User: The target is a Bet v I/Major latex protein domain-containing protein from Papaver.

Target sequence: MAQLHKLGFEAETKCSADKYFGMFSYNVTQLPKFVPSMFKSVEITEGDGTSIGSSRLWKYTIEGPEMALKDRLTSFNKEKRSMAYEFTEGEIMNYYKTLNVKLDVVPKQCATGNGSFVKWSLEFEKVNADIPDPTAYMDALQLVTNELSSRLY

Starting minibinder: MSKKELLKRARKFFEKYKRYFKERNKKSKNPSSGGINFTIFYQAARSKFKDEPKEDIRKAVKKIYQ

Structure prediction before any mutation:
Amino acid sequence: MAQLHKLGFEAETKCSADKYFGMFSYNVTQLPKFVPSMFKSVEITEGDGTSIGSSRLWKYTIEGPEMALKDRLTSFNKEKRSMAYEFTEGEIMNYYKTLNVKLDVVPKQCATGNGSFVKWSLEFEKVNADIPDPTAYMDALQLVTNELSSRLY
Amino acid sequence: MSKKELLKRARKFFEKYKRYFKERNKKSKNPSSGGINFTIFYQAARSKFKDEPKEDIRKAVKKIYQ
């Protein structure tokens, strides 16, 4: 019986919701410029990057050798600043039958009009019970969020 | 614990994890085609040695994969 697991976190950022959301959607290929320690490249390999079915190729490092994966956009709502995608290819898929990611970004109401609240969610099925939760990926998203908070401010 | 002791215990855990994972992986629908991915073992070590600083665990795992 396959079991669906969930992990997630919420964070406050200094940057506007549109800038943060845009970095993972409209401007995703620019991520290596803002977080070069983690992202070597992001390329759109199918579609326009914001249409359902759009695919991206990521080359990245999480504390070990460079890795690559591909994902595919499964939902996109510009007005709610919400998007979701699934991992489709990469060595990591030898360990997870499914790995789905969701981003939600909400504007922070403050005197300056800047700031946002960010929620990242992972849903995943492991190939067997000995596979750990993807905590390194959660750590990576937290680090990226901290970097973008300051650099997109 | 000392960094030397952590490395010793992490190496022992790695060997057990590889054996146990391979036995379990034979029964999965998506079996691994090679050795244990660095990120996967690091995540397992984070769970096993959760009272140790993450940086110390990271360094120990990096030495194992050298």
């Amino acid at each position: 019986m396959a079991q669906l697991h969930k992990l997630g976190f919420e964070a406050e950022t200094k940057c506007s919701a549109d800038k943060y959301f845009g970095m993972f959607s409209y401007n995703v290929t620019q991520l290596p410029k803002f977080v070069p320690s983690m992202f070597k490249s992001v390329e759109i390999t199918e579609g326009d990057g914001t249409s359902i079915g759009s695919s991206r190729l990521w080359k990245y490092t999480i504390e070990g050798p460079e890795m690559a994966l591909k994902d595919r956009l499964t939902s996109f709502n510009k007005e709610k600043r919400s998007m979701a995608y699934e991992f489709t290819e990469g060595e990591i898929m030898n360990y997870y039958k499914t790995l789905n990611v969701k981003l939600d970004v909400v504007p922070k109401q403050c005197a300056t009009g800047n700031g946002s609240f960010v929620k990242w969610s992972l849903e995943f099925e492991k190939v067997n019970a000995d596979i750990p939760d993807p905590t390194a990926y959660m750590d990576a998203l937290q680090l990226v969020t901290n970097e973008l908070s300051s650099r997109l401010y | 614990m000392s960094k030397k002791e952590l490395l010793k215990r992490a190496r022992k855990f790695f060997e057990k994890y590889k054996r146990y994972f391979k036995e379990r992986n034979k029964k999965s629908k998506n079996p691994s085609s090679g050795g244990i991915n660095f990120t996967i073992f690091y995540q397992a070590a984070r769970s096993k040695f959760k009272d140790e600083p993450k940086e110390d665990i990271r360094k120990a795992v990096k030495k194992i994969y050298q």

All structures and outcomes here are computed predictions, not laboratory measurements.

The first design is N30Y, in a binder loop where the asparagine only grazes target N94. What happens?

Reply: Predicted affinity is essentially unchanged, so the starting design remains the incumbent, the best so far. The tyrosine lies against target E89, G90 and E91, and binder S32 gains hydrogen bonds to target E91 and Y95, but the added contact brings no clear benefit.

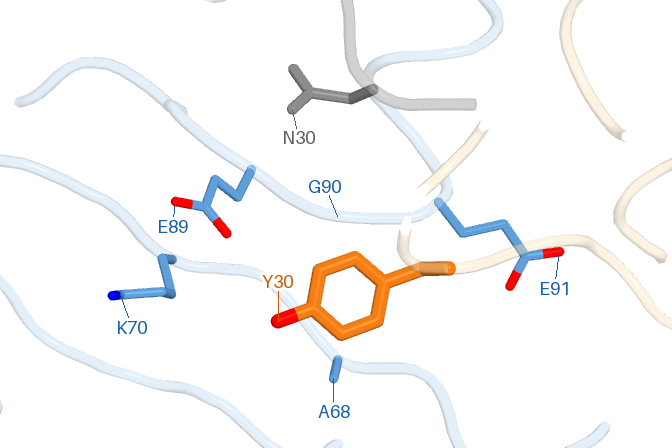
N30Y near target E89, G90 and E91, with the old binder overlaid on the new pose, the old side chain gray, the new one orange and target residues blue. Only one of the repeated predictions is pictured each time, with dashes for its possible hydrogen bonds; only those that persist from model to model count as bonds in the text.

User: Binder R24, in helix 1, forms a salt bridge with target D130. What does R24N do?

Reply: It is computed to be neutral and is not kept. The asparagine rests against target N128 instead, which suggests that the salt bridge contributes little overall.

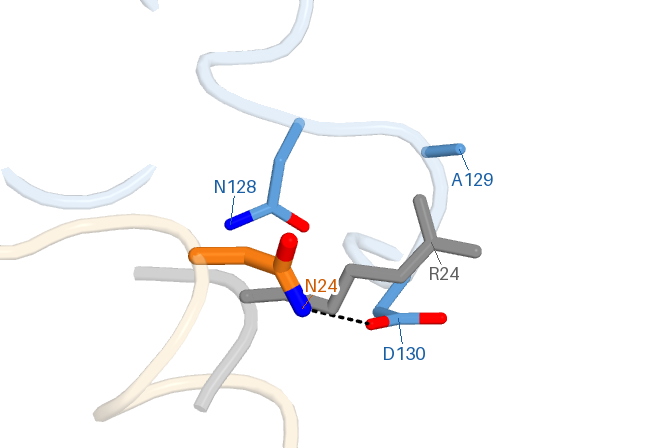
R24N beside target N128, A129 and D130.

User: In helix 1, binder Y20 touches target D130. In helix 2, binder Q43 lies along target P132, P134 and A136, hydrogen bonding to Y96 and the backbone of D133 and A136. How does Y20F+Q43K fare?

Reply: Predicted affinity is lower, and the incumbent stays. The binder cannot be placed reliably, so its new contacts are unknown. Lysine cannot both donate and accept hydrogen bonds as glutamine does, a possible cause, but the two mutations are not separated.

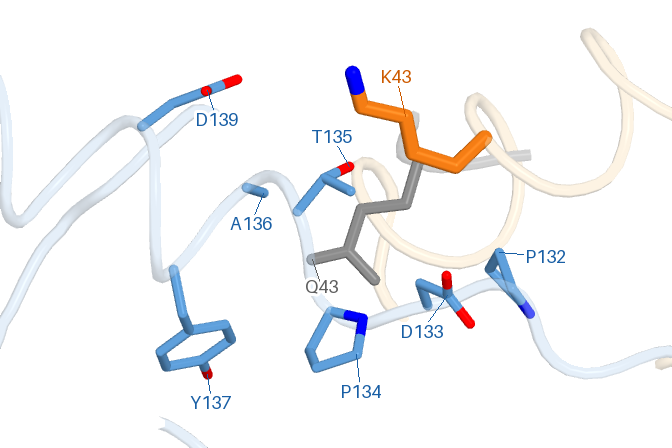
Q43K with target residues P132 through Y137 and D139.

User: And Y17R+Q43M? It replaces the same glutamine along with Y17 in helix 1, which hydrogen bonds to the backbone of target D130.

Reply: Predicted affinity stays about level, and neither mutation is kept. The arginine only brushes target D130 and P132, while the methionine fits against P132, P134, T135 and A136. Its nonpolar contact may make up for the lost hydrogen bonds.

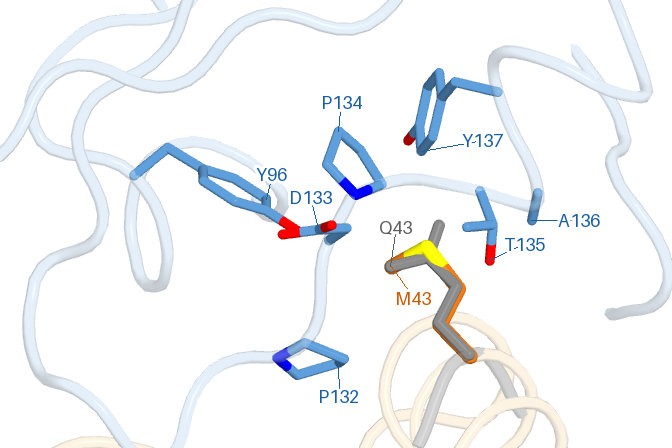
Q43M among target Y96 and P132 through Y137.

User: What if R24I replaces the arginine that pairs with target D130?

Reply: Predicted affinity is much higher, and this design becomes the incumbent. The isoleucine settles against target Y95, and binder Y20, N25 and S33 gain hydrogen bonds to target N128, Y95 and E91, respectively. Since asparagine also removes the arginine but gives no benefit, the likely explanation is hydrophobic contact with the tyrosine ring.

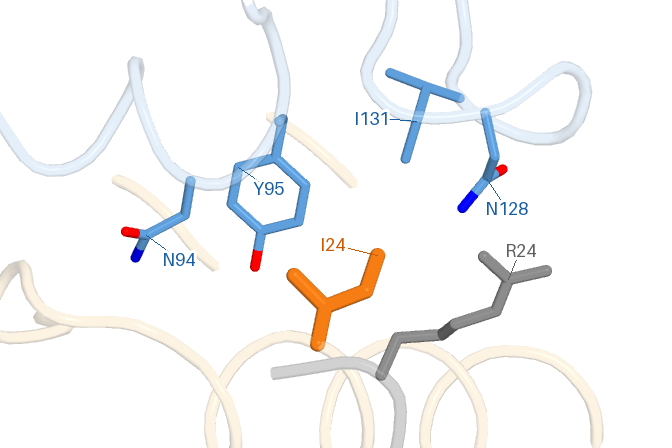
R24I near target N94, Y95, N128 and I131, with the old binder superimposed on the new pose.

User: With R24I in place, binder N30 touches target G90 and hydrogen bonds to N94 through its side chain and backbone. How does N30Y do here?

Reply: It is computed to be unfavorable and is dropped. The tyrosine covers target E89, G90 and E91 and hydrogen bonds to E89, but only the backbone bond to N94 survives. Binder N25 and S33 also lose their hydrogen bonds to target Y95 and E91, so the ring may disturb more than it adds.

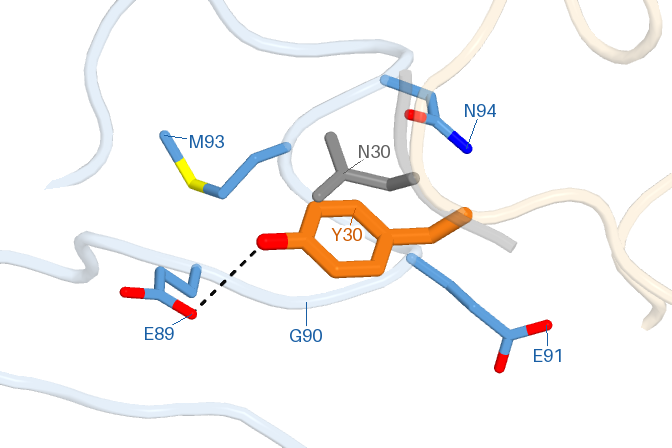
N30Y alongside target E89, G90, E91, M93 and N94.

User: N30Y+T39I combines that loop mutation with one in helix 2, where the threonine touches target Y137. What is the result?

Reply: The pair is predicted to stabilize the complex, and both mutations join the incumbent. The isoleucine reaches target I62, M67, A136 and Y137, while the tyrosine spreads over E89, G90, E91, M93 and N94. Because N30Y alone is unfavorable on the same background, T39I makes the difference, probably by filling a largely hydrophobic patch. Whether the tyrosine helps in its company is unresolved.

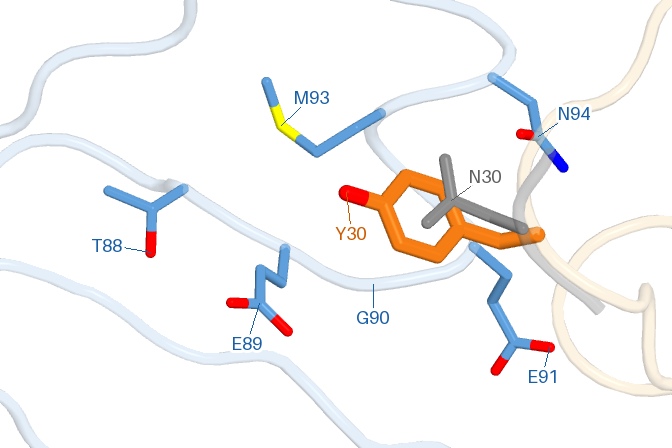
N30Y with target T88 through E91, M93 and N94.

User: Binder P31, in the loop, makes only faint contact with target E91. What about P31G?

Reply: Predicted affinity is lower, so proline stays. The glycine backbone hydrogen bonds to target N94, but binder Y20 loses its contacts with target N128 and I131. Proline restricts the backbone and glycine frees it, so the loop may become more costly to hold in its bound shape.

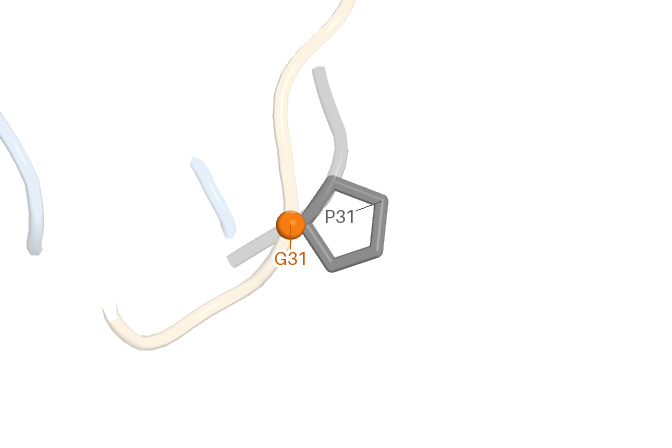
P31G, with no target residue near enough to be drawn.

User: Binder F38, in helix 2, leans on target E63. How does F38Q compare?

Reply: This mutation is computed to be favorable and is carried forward. The glutamine touches the same target E63, so the contacts do not explain the gain. A polar amide may simply suit the neighborhood of a carboxylate better than a phenyl ring does.

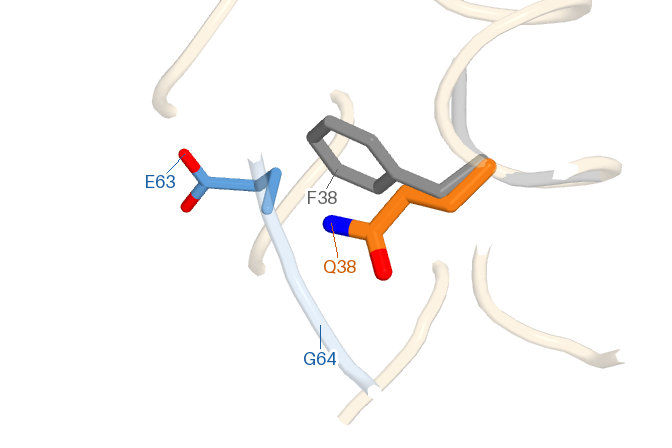
F38Q next to target E63 and G64.

User: In helix 3, binder K62 hardly reaches target E63. Does K62R change anything?

Reply: Predicted affinity is about the same, and the incumbent stands. The arginine does form a salt bridge with target E63, but such a pair may do little more than repay the cost of stripping water from its charges.

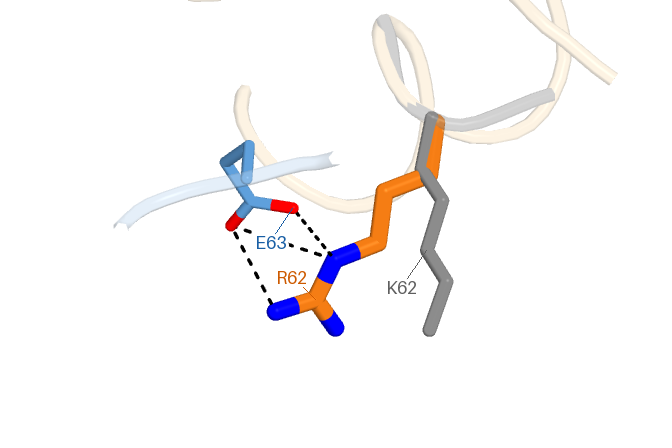
K62R and target E63.

User: Binder I39 now sits against target I62, E63, A136 and Y137. What follows from I39K?

Reply: It is predicted to destabilize the complex severely and is rejected. No dependable bound arrangement emerges from which to read contacts. The likely problem is a charge placed on a mostly nonpolar patch, even with target E63 nearby.

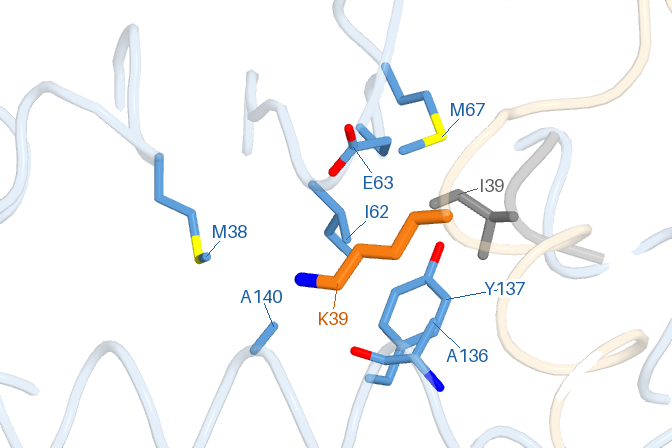
I39K overlaid on the earlier design's pose, near target I62, E63, M67, A136 and Y137.

User: Binder K54, in helix 3, has a salt bridge to target D139. What does K54R give?

Reply: There is no appreciable change in predicted affinity, so lysine remains. The arginine preserves the bridge and adds a hydrogen bond to target Q142. Either positive side chain seems adequate here.

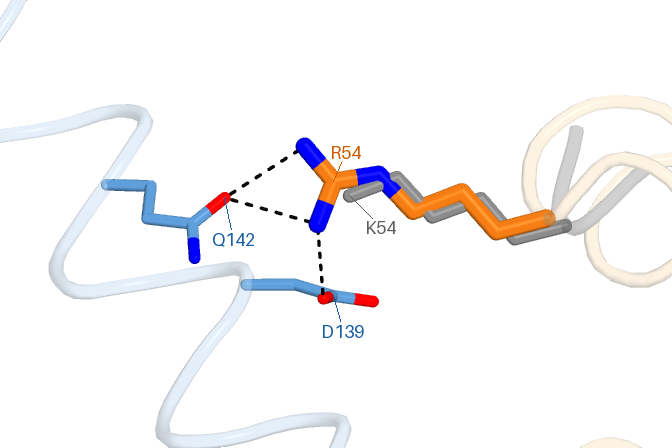
K54R beside target D139 and Q142.

User: Binder S28, in the loop, touches target N94, and binder Q43 still bonds to target Y96 and the backbone of D133 and A136. How does S28W+Q43T turn out?

Reply: Predicted affinity is far lower, and both mutations are discarded. The tryptophan still touches target N94, while the threonine keeps only the contact with P132 and none of the glutamine's hydrogen bonds. Threonine is plausibly too short for this site, although a bulky tryptophan in the loop could also be responsible.

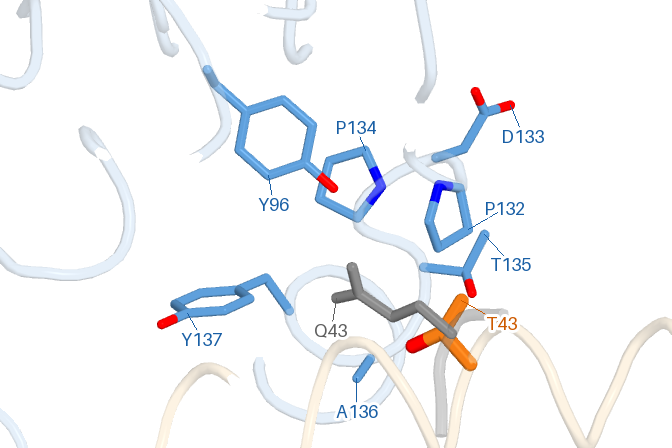
Q43T with target Y96 and the stretch from P132 to Y137.

User: Binder K29, also in the loop, just skims target N94. What about K29Q?

Reply: The mutation is computed to make little difference and is left out. The glutamine hydrogen bonds to target N94 through its own backbone, so the identity of the side chain probably matters little.

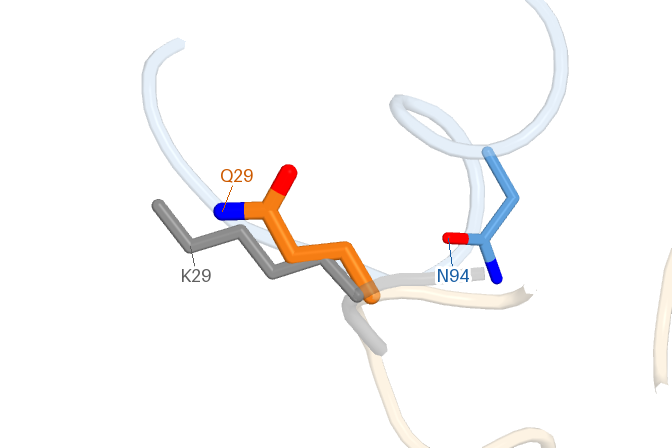
K29Q near target N94.

User: In the incumbent, binder Y20 hydrogen bonds to target N128 and touches I131. What is the effect of Y20L?

Reply: Predicted affinity is higher, making this the new incumbent. The leucine rests on target D130. Elsewhere, binder K16 gains a salt bridge to that aspartate, binder I24 reaches target N94, and binder S32 hydrogen bonds to target E91. The smaller side chain may let helix 1 seat itself better.

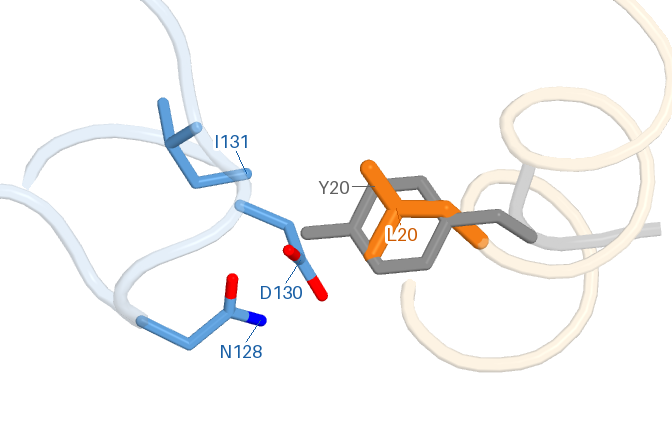
Y20L among target N128, D130 and I131.

User: I39T restores the starting residue where isoleucine now contacts target I62, E63 and Y137. How does it fare?

Reply: The reversal is computed to be unfavorable, so isoleucine is retained. The threonine touches target I62 and hydrogen bonds to the backbone of E63, but does not reach Y137. Together with the lysine result, this suggests that the site prefers hydrophobic bulk to a polar group.

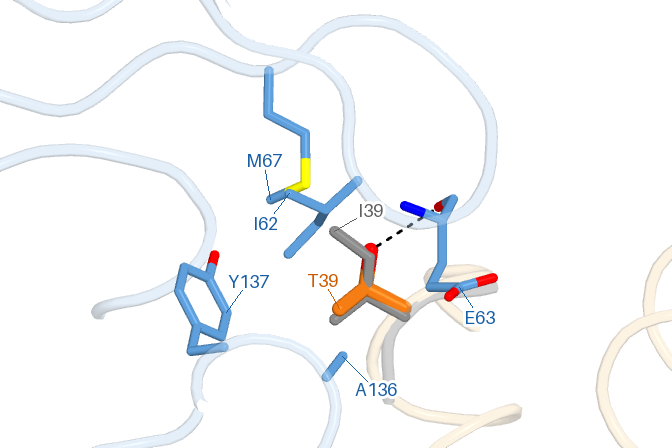
I39T with target I62, E63, M67, A136 and Y137.

User: In helix 2, binder I40 lies against target Y95 and P132, and binder R46 forms a salt bridge with target D139. What does I40R+R46E do?

Reply: Together they are predicted to destabilize the complex greatly, and the incumbent holds. The new arginine pairs with target E91 and hydrogen bonds to Y95, but leaves P132. The glutamate hydrogen bonds to target T135 while sitting close to the negative D139. Lost hydrophobic contact and charge repulsion are both plausible causes, and this design cannot distinguish them.

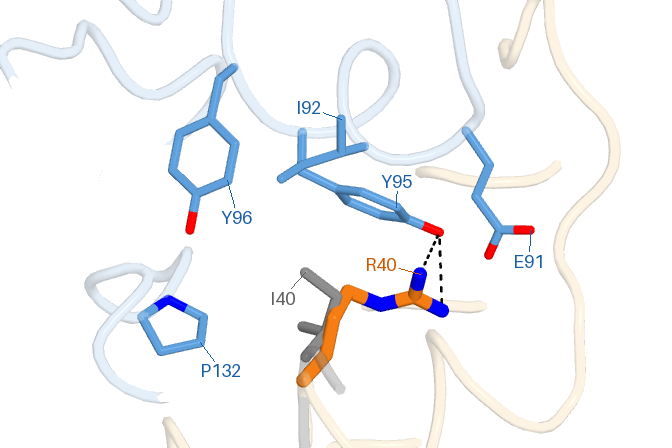
I40R near target E91, I92, Y95, Y96 and P132.

User: In helix 1, binder K16 pairs with target D130, and binder I24 touches target N94 and Y95. What happens with K16Y+I24V?

Reply: Predicted affinity hardly moves, and neither mutation is adopted. The tyrosine lies against target D130 and hydrogen bonds to it, while the valine maintains contact with N94 and Y95. Each may be an adequate substitute, though opposing effects could also cancel.

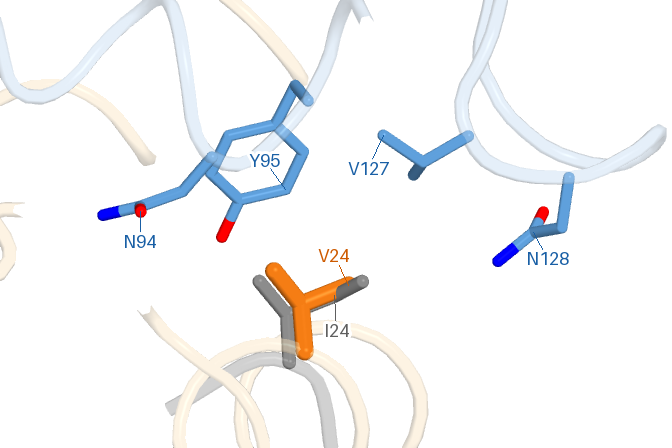
I24V beside target N94, Y95, V127 and N128.

User: Which design is best overall?

Reply: It is the one carrying Y20L+R24I+N30Y+F38Q+T39I. Its predicted affinity is far higher than that of the starting design, and its interface is modelled with confidence.

Final sequence: MSKKELLKRARKFFEKYKRLFKEINKKSKYPSSGGINQIIFYQAARSKFKDEPKEDIRKAVKKIYQ

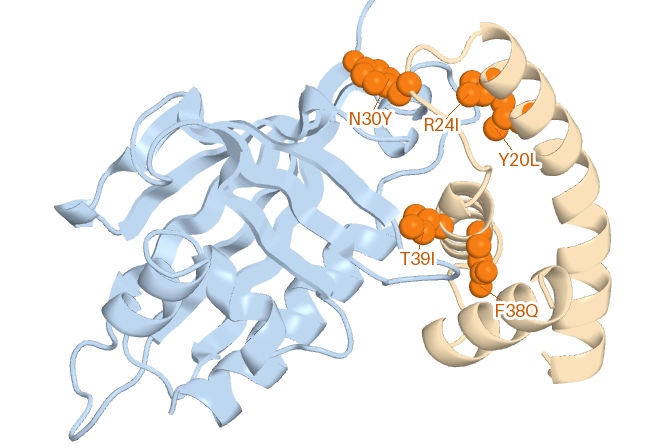
The whole final complex, with the target pale blue, the binder pale orange and the side chains that differ from the start as orange spheres.

User: What does this target want from a binder?

Reply: The predictions favor hydrophobic side chains against its nonpolar patches. The clearest cases are isoleucine at binder position 24, against target Y95, and at position 39, against target I62 and Y137. Binder I40, spanning target Y95 and P132, fits the same pattern, though it is never changed alone. Leucine is favored over tyrosine at binder position 20, and glutamine over phenylalanine at 38, beside target E63.

Binder position 43 appears to suit a long, uncharged side chain such as glutamine, which follows target P132 through A136 and hydrogen bonds to Y96, although all the evidence comes from paired mutations. The binder loop lies along target E89 through N94 and is predicted to do better with proline than glycine at 31. Around these contacts, binder K16, R46, K54 and R58 offer positive charges to the target's acidic D130, D139 and E63.

The predictions argue against lysine or threonine at binder position 39 and, less certainly, against arginine at 40, a short or charged residue at 43, and an acid at 46 facing target D139. Extra polar contacts from positions 29, 54 and 62 leave predicted affinity about where it is, so the modelled advantage lies mainly in covering the nonpolar patches well.